# Substitutions in a minibinder against molybdopterin-guanine dinucleotide biosynthesis protein B

The target is molybdopterin-guanine dinucleotide biosynthesis protein B from Carboxydothermus.

Target sequence: MPLILQIVGYSNSGKTTVAEKLVQLFTRHGFKVGVVKHDVHGFEVDQPGKDTYRYRQAGGVKVGILGPGKAAFMVEREVLLEEVFEFYRDMDLILVEGFKNRPFPRIEVIRSEIYQEPFSPPGLLVAVVSDLNLEVDCPVFGFGEIDNLFQFLLKYFEMGGGV

Starting binder sequence: MKELKERFKRENPEAAKRFIAVDALLEAGLMEEAEKLYEAFKKNYPEEKEMIETLKELIEMYR

Predicted starting complex, target first:
């Protein structure tokens, strides 16, 4: 089973930027990384006029497109996070952006302009990324210290901290 | 050390996670962060005397 690490925070806290940097660092280190993001407001990743868009509009529930060295799949029904974990089981690490109410080990991103105290249960926090000097029972890293966060995560996972 | 961590996990899983976090910070070369978290550990888990003493020894090794 892959390691699962959530990245949580309120809107505009910087969690996408932190997640992106971690994907780069883990990938460069040789990890196969899967990413899934929770979007509660709806989203669209295809464009009107594309063949795939036309198939979805026609009622296709699963629409795929395959090319050299890549693929995309779109699913026009609700998909559970557990189904994503099964699909990603060949990964070394799954980064989950959002899904605040799920019980996985996590990094909470706290920008002082947005909020000032973690909302996560303390037992779930692996680390905090913040511009604040917070008193929490986990390491705290600044937004300029993501390399340090990464090095900590590597050692923490090697020692069985993510299980 | 591996067997010791597994025993700690069985005895107090929450404290063991924090023990591992301090050790991971030390191994990552993040001494200030490790010492800060160690002080929090002593405050939050004062009954875990073996874990506290082990972390004290590890911190001294990295100094």
């Amino acid at each position: 089973m892959p390691l699962i690490l959530q990245i949580v925070g309120y809107s505009n806290s910087g969690k996408t930027t932190v997640a992106e940097k971690l994907v780069q660092l883990f990938t460069r280190h040789g990890f196969k990384v899967g990413v899934v993001k929770h979007d509660v407001h709806g989203f669209e990743v295809d464009q009107p006029g594309k063949d795939t868009y036309r198939y979805r509009q026609a009622g296709g529930v699963k629409v795929g497109i395959l090319g050299p060295g890549k693929a995309a799949f779109m699913v026009e029904r609700e998909v559970l996070l557990e189904e994503v974990f099964e699909f990603y089981r060949d990964m070394d690490l799954i980064l989950v952006e959002g899904f605040k109410n799920r019980p996985f080990p996590r990094i909470e991103v706290i920008r002082s302009e947005i909020y000032q105290e973690p909302f996560s249960p303390p037992g779930l926090l692996v680390a905090v990324v913040s511009d604040l000097n917070l008193e929490v029972d986990c390491p705290v890293f600044g937004f300029g210290e993501i390399d340090n966060l990464f090095q900590f995560l590597l050692k923490y996972f090697e020692m069985g901290g993510g299980v | 050390m591996k067997e010791l961590k597994e025993r700690f996990k069985r005895e107090n899983p929450e404290a063991a996670k924090r023990f591992i976090a301090v050790d991971a910070l030390l191994e990552a070369g993040l001494m200030e962060e490790a010492e800060k978290l160690y002080e929090a550990f002593k405050k939050n888990y004062p009954e875990e005397k073996e874990m506290i003493e082990t972390l004290k020894e590890l911190i001294e090794m990295y100094r």

All structures and changes in binding described here are computed predictions, not measurements.

1. The first mutant is Ile20Leu/Glu33Lys. In the starting binder, Ile20 on helix 2 rests against target Tyr156 and Met159, and Glu33 on helix 3 lies near the like-charged target Glu145. Predicted affinity rises, and this mutant becomes the running best. Lys33 forms a salt bridge with Glu145, hydrogen-bonds to the backbone of target Val140 and lies against target Phe141. Leu20 keeps only Tyr156, binder Asp23 and Glu27 also leave Met159, and binder Lys9 loses its bond to the target Gly160 backbone. Turning repulsion into attraction probably outweighs these losses, although the substitutions are not tested separately.

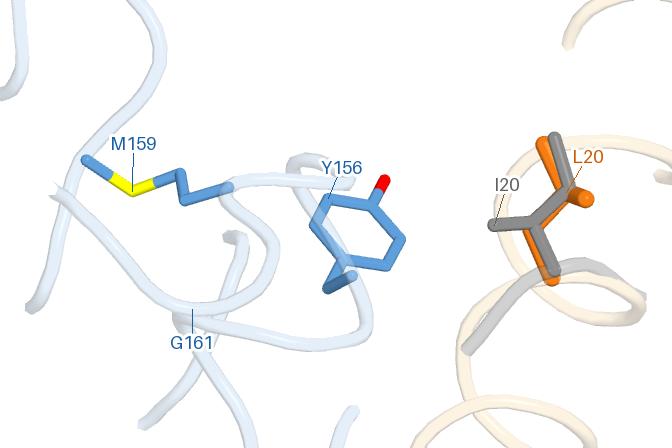
Ile20Leu beside target Tyr156, Met159 and Gly161, with the old side chain gray, the new one orange and target residues blue. Dashes in these pictures mark polar contacts in a single prediction; the discussion ignores those that don't recur across predictions.

2. Arg18Gln/Ala24Val alters helix 2. Arg18 lies against target Asp137, forms a salt bridge with it and hydrogen-bonds to the target backbone at Pro122 and Asp137. Ala24 sits among target Phe152, Lys155 and Tyr156. The mutant is far inferior to the running best by the score. It cannot be placed reliably on the target, so its contacts are unknown. Losing the arginine's polar network, crowding the alanine's site with a branched side chain, or both could be responsible.

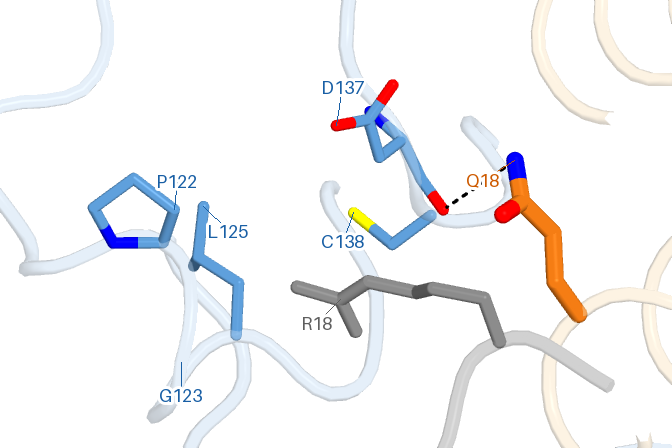
Arg18Gln with target Pro122, Gly123, Leu125, Asp137 and Cys138.

3. Leu30Thr changes the loop between helices 2 and 3, where the leucine touches target Phe141 and Asn148. The modelled interaction gets weaker. Thr30 reaches Asn148 but not Phe141, and its short, polar side chain may fit this partly nonpolar site less well than leucine does.

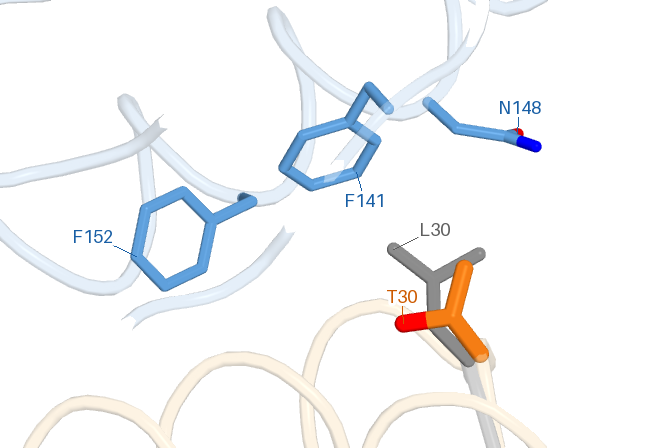
Leu30Thr near target Phe141, Asn148 and Phe152.

4. Leu30Tyr puts an aromatic ring in place of the same leucine, next to target Phe141 and Asn148. This is expected to reduce affinity, and Leu30 stays. Tyr30 contacts target Asn148 and Gln151 but misses Phe141, while binder Ala28 loses its hold on Gln151. With both a smaller and a larger polar residue faring worse, the site seems to suit a medium-sized aliphatic side chain.

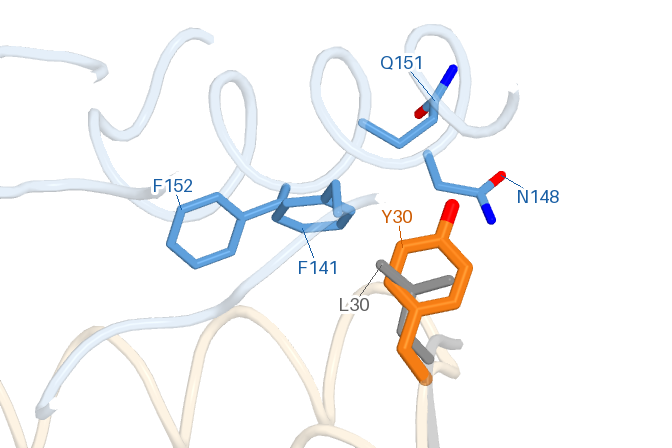
Leu30Tyr near target Phe141, Asn148, Gln151 and Phe152.

5. Lys33Arg replaces the helix 3 lysine that pairs with target Glu145, bonds to the Val140 backbone and leans on Phe141. Predicted affinity falls relative to the running best. Arg33 makes all the same interactions, so the contacts do not explain the result. Positive charge alone is apparently not enough to match lysine.

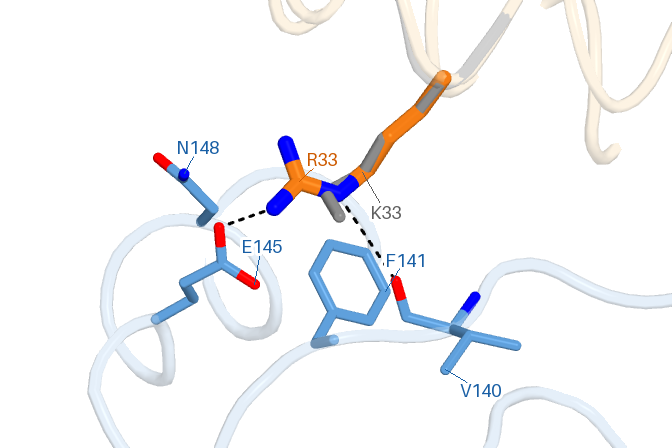
Lys33Arg with target Val140, Phe141, Glu145 and Asn148.

6. Lys33Gln substitutes a neutral amide for that lysine, which engages target Val140, Phe141 and Glu145. The mutant is expected to be a far weaker binder, so Lys33 is retained. No dependable model of the complex emerges. Glutamine can donate hydrogen bonds but cannot form a salt bridge, which suggests that pairing with Glu145 is an important part of the lysine's contribution.

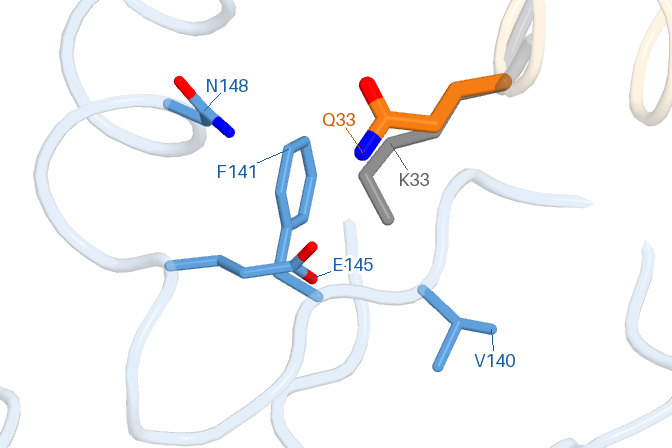
Lys33Gln, laid onto the earlier design's pose, with target Val140, Phe141, Glu145 and Asn148.

7. Ala24Phe/Leu25Trp enlarges neighbouring residues on helix 2. Ala24 faces target Phe152, Lys155 and Tyr156, and Leu25 meets target Pro139 and Phe152. Predicted affinity falls sharply. The binding arrangement is too uncertain to assign contacts. Large rings may keep the helix from settling against the target even where the surface is hydrophobic, but neither substitution can be blamed individually.

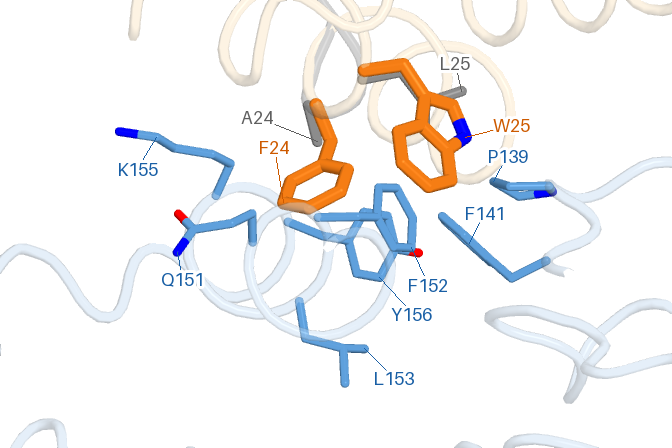
Ala24Phe/Leu25Trp, laid onto the earlier design's pose, with target residues including Pro139, Phe152, Lys155 and Tyr156.

8. Ala24Tyr changes only the alanine nestled against target Phe152, Lys155 and Tyr156. The modelled interaction gets much weaker, leaving the running best unchanged. Tyr24 touches the same residues, but binder Leu20 and Ala21 both lose Tyr156. The ring probably acts as a wedge between helix and target. A need for a small residue here would also fit the mutants containing Val24 and Phe24.

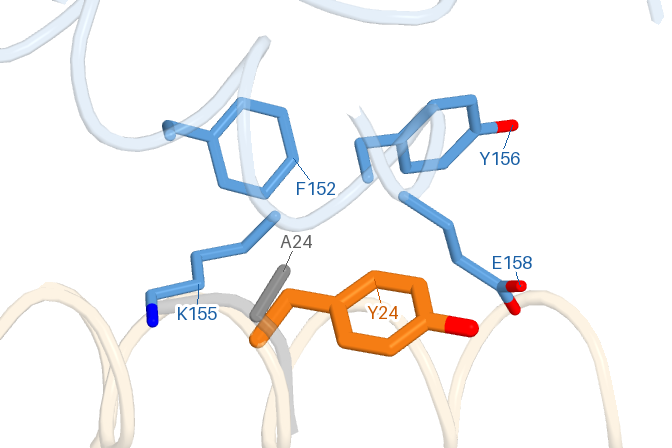
Ala24Tyr among target Phe152, Lys155, Tyr156 and Glu158.

9. Leu37Phe is on helix 3, where the leucine lies across target loop residues Asp137, Cys138 and Pro139. The substitution is expected to enhance affinity and joins the running best. Phe37 covers the same stretch, perhaps more fully with its broad, flat ring. Elsewhere, binder Asp23, Ala24 and Glu27 gain contact with target Met159, while binder Ala21 leaves target Tyr156 and binder Leu30 leaves target Phe141. That last contact is therefore unlikely to be the whole reason for preferring Leu30.

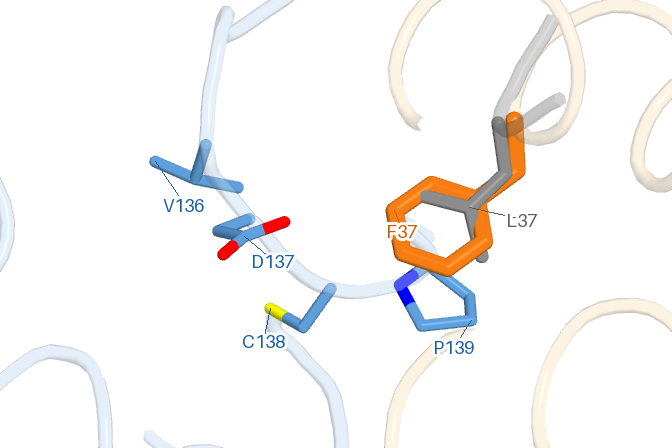
Leu37Phe beside target Val136, Asp137, Cys138 and Pro139.

10. Lys36His/Ala40Tyr alters successive turns of helix 3. Lys36 hydrogen-bonds to target Asn133, whereas Ala40 has no lasting contact with the target. The mutant is superior by the score, and both substitutions are carried forward. His36 bonds to target Glu135. Tyr40 lies against target Val136 and Asp137 and hydrogen-bonds to the latter's backbone and side chain. Binder Asn44 gives up its bond to Asp137, and binder Leu20 gains target Met159. Tyrosine plausibly spans a gap that alanine cannot, though its effect is not separated from that of His36.

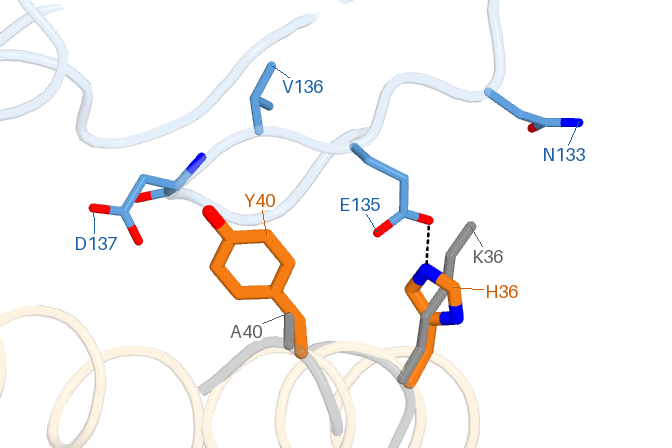
Lys36His/Ala40Tyr with target Asn133, Glu135, Val136 and Asp137.

11. Glu27Asp/Ala28Asp changes the end of helix 2. Glu27 runs along target Lys155 and Met159, close to the like-charged Glu158, and Ala28 touches target Gln151. Predicted affinity falls far below that of the running best. The model gives no trustworthy placement from which to read contacts. Shortening residue 27 may sacrifice packing, added negative charge may be unwelcome, and aspartate is generally a poor helix former.

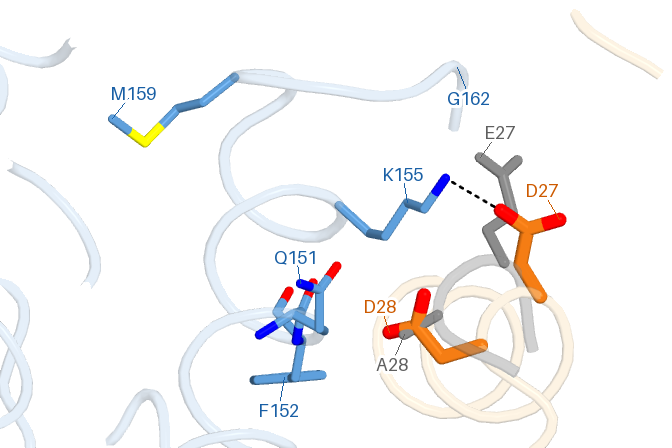
Glu27Asp/Ala28Asp near target Gln151, Phe152, Lys155 and Met159.

12. Lys17Gln replaces a helix 2 lysine that hydrogen-bonds to the backbone of target Gly123. Predicted affinity is about the same, and the running best keeps Lys17. Gln17 preserves the bond and adds another to the target Leu125 backbone, but binder Leu20 loses target Tyr156 and Met159, and binder Asp23 also loses Met159. Gains and losses may cancel, and hydrogen bonding seems to matter more than charge here.

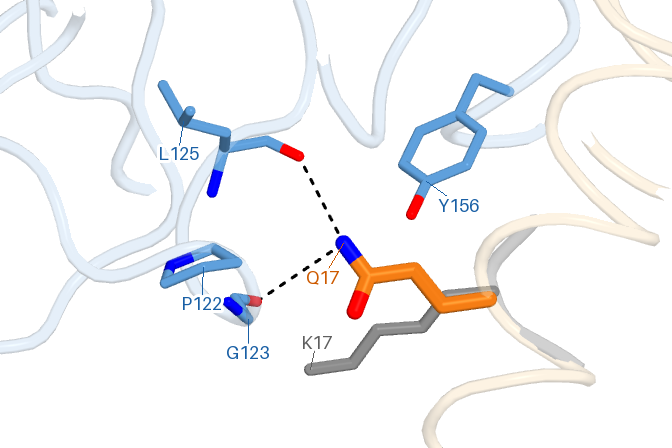
Lys17Gln with target Pro122, Gly123, Leu125 and Tyr156.

13. Phe37Ala puts a methyl side chain on helix 3 where the ring covers target Asp137, Cys138 and Pro139. The modelled interaction gets much weaker. Ala37 makes no persistent contact with the target. Binder Ala21 loses target Pro139, and binder Leu20 and Asp23 lose target Met159. New contacts from binder Arg18 to the target Leu125 backbone and from binder Leu30 to target Phe141 do not compensate. The progression from alanine through leucine to phenylalanine suggests that this site rewards hydrophobic coverage.

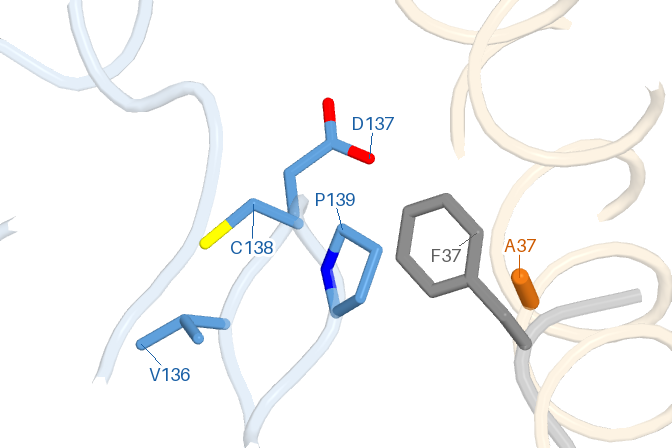
Phe37Ala beside target Val136, Asp137, Cys138 and Pro139.

14. In Lys17Gln/Tyr45Arg, the replaced lysine bonds to the target Gly123 backbone, and the replaced tyrosine, in the loop after helix 3, bonds to target Asp137. This mutant is expected to be a much weaker binder than the running best. Gln17 bonds to the target backbone at Gly123 and Leu125, Arg45 forms a salt bridge with Asp137, and binder Tyr40 gains target Glu135. However, binder Arg18 loses its backbone bonds to target Pro122 and Asp137, and binder Ala24 leaves target Met159. Since Lys17Gln alone is about neutral, Tyr45Arg is the likely cause, perhaps because it competes with Arg18 for Asp137.

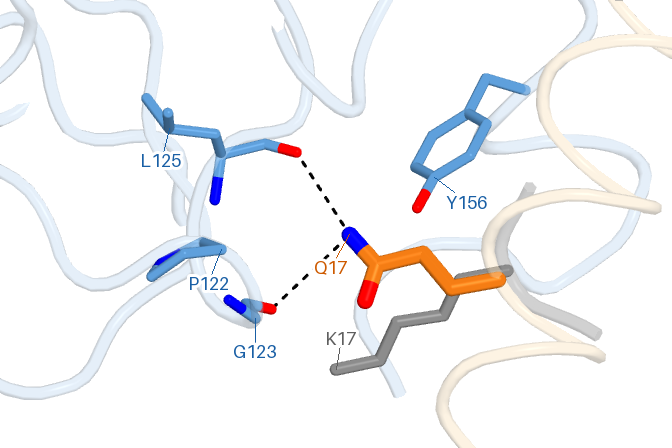
Lys17Gln in this mutant, with target Pro122, Gly123, Leu125 and Tyr156.

15. Lys17Gln/Asp23Glu changes the lysine bonded to target Gly123 and lengthens the helix 2 aspartate that touches target Met159. The modelled interaction is essentially unchanged, and neither substitution is adopted. Gln17 again bonds to the target backbone at Gly123 and Leu125. Glu23 finds no stable partner on the target, binder Leu20 and Ala24 lose Met159, and Leu20 also loses target Tyr156. The packing around Met159 thus appears to contribute little.

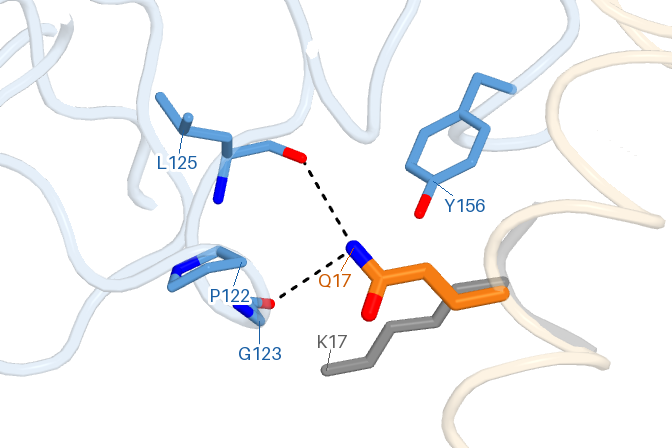
Lys17Gln shown beside target Pro122, Gly123, Leu125 and Tyr156.

16. Leu20Tyr/Leu25Pro replaces two helix 2 leucines, the first touching target Tyr156 and Met159 and the second target Pro139 and Phe152. By the score, the mutant is far inferior. The binder shifts, with Tyr20 against target Phe152, Lys155 and Tyr156 and Pro25 making no sustained contact. Binder Lys17 trades target Gly123 for Leu125, Cys138 and Tyr156, and binder Arg18 loses its bonds to the target backbone. Proline probably distorts the helix as well as removing the leucine's packing, although the bulkier Tyr20 may contribute.

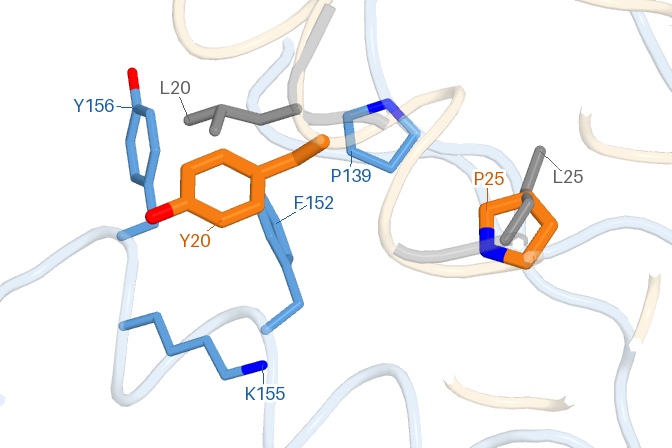
Leu20Tyr/Leu25Pro, with the old binder laid onto the new pose, near target Pro139, Phe152, Lys155 and Tyr156.

The best design overall is mutant 10, which carries Ile20Leu/Glu33Lys/Lys36His/Leu37Phe/Ala40Tyr. It is expected to be a far stronger binder than the starting design, and its interface is predicted with confidence.

Final binder sequence: MKELKERFKRENPEAAKRFLAVDALLEAGLMEKAEHFYEYFKKNYPEEKEMIETLKELIEMYR

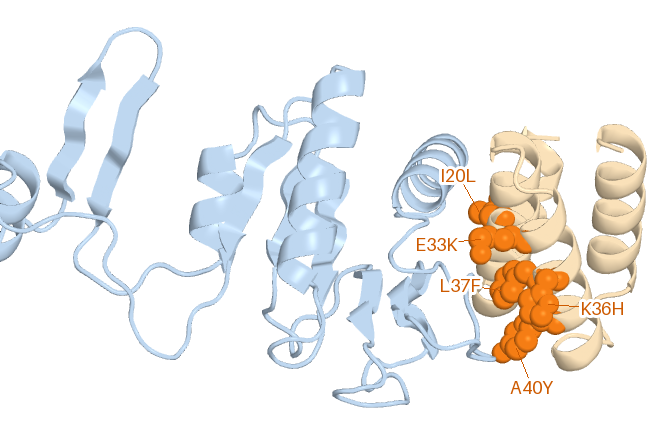
The whole final complex, with the target pale blue, the binder pale orange and side chains that differ from the start as orange spheres.

Against this target, the predictions favor an interface carried by binder helices 2 and 3. Helix 2 fits closely against target Phe152, Lys155 and Tyr156, with a small Ala24 and aliphatic neighbours Leu20 and Leu25. Binder Arg18 ties into target Asp137 and the nearby backbone, although the evidence for Arg18 and these leucines comes only from combined substitutions. Binder position 17 accepts lysine or glutamine as a hydrogen-bond donor, position 23 appears to tolerate either acidic residue, and loop position 30 prefers leucine.

On helix 3, the predictions favor lysine at position 33 opposite target Glu145 and a broad hydrophobic ring at 37 over the target loop from Asp137 to Pro139. They also favor His36 together with Tyr40, offering hydrogen bonds and packing to target Glu135 through Asp137. They disfavor bulk at binder position 24, threonine or tyrosine at 30, arginine or glutamine at 33 and alanine at 37. The combined substitutions also argue against proline within helix 2, paired aspartates at 27 and 28, and an arginine at 45 that shares target Asp137 with binder Arg18.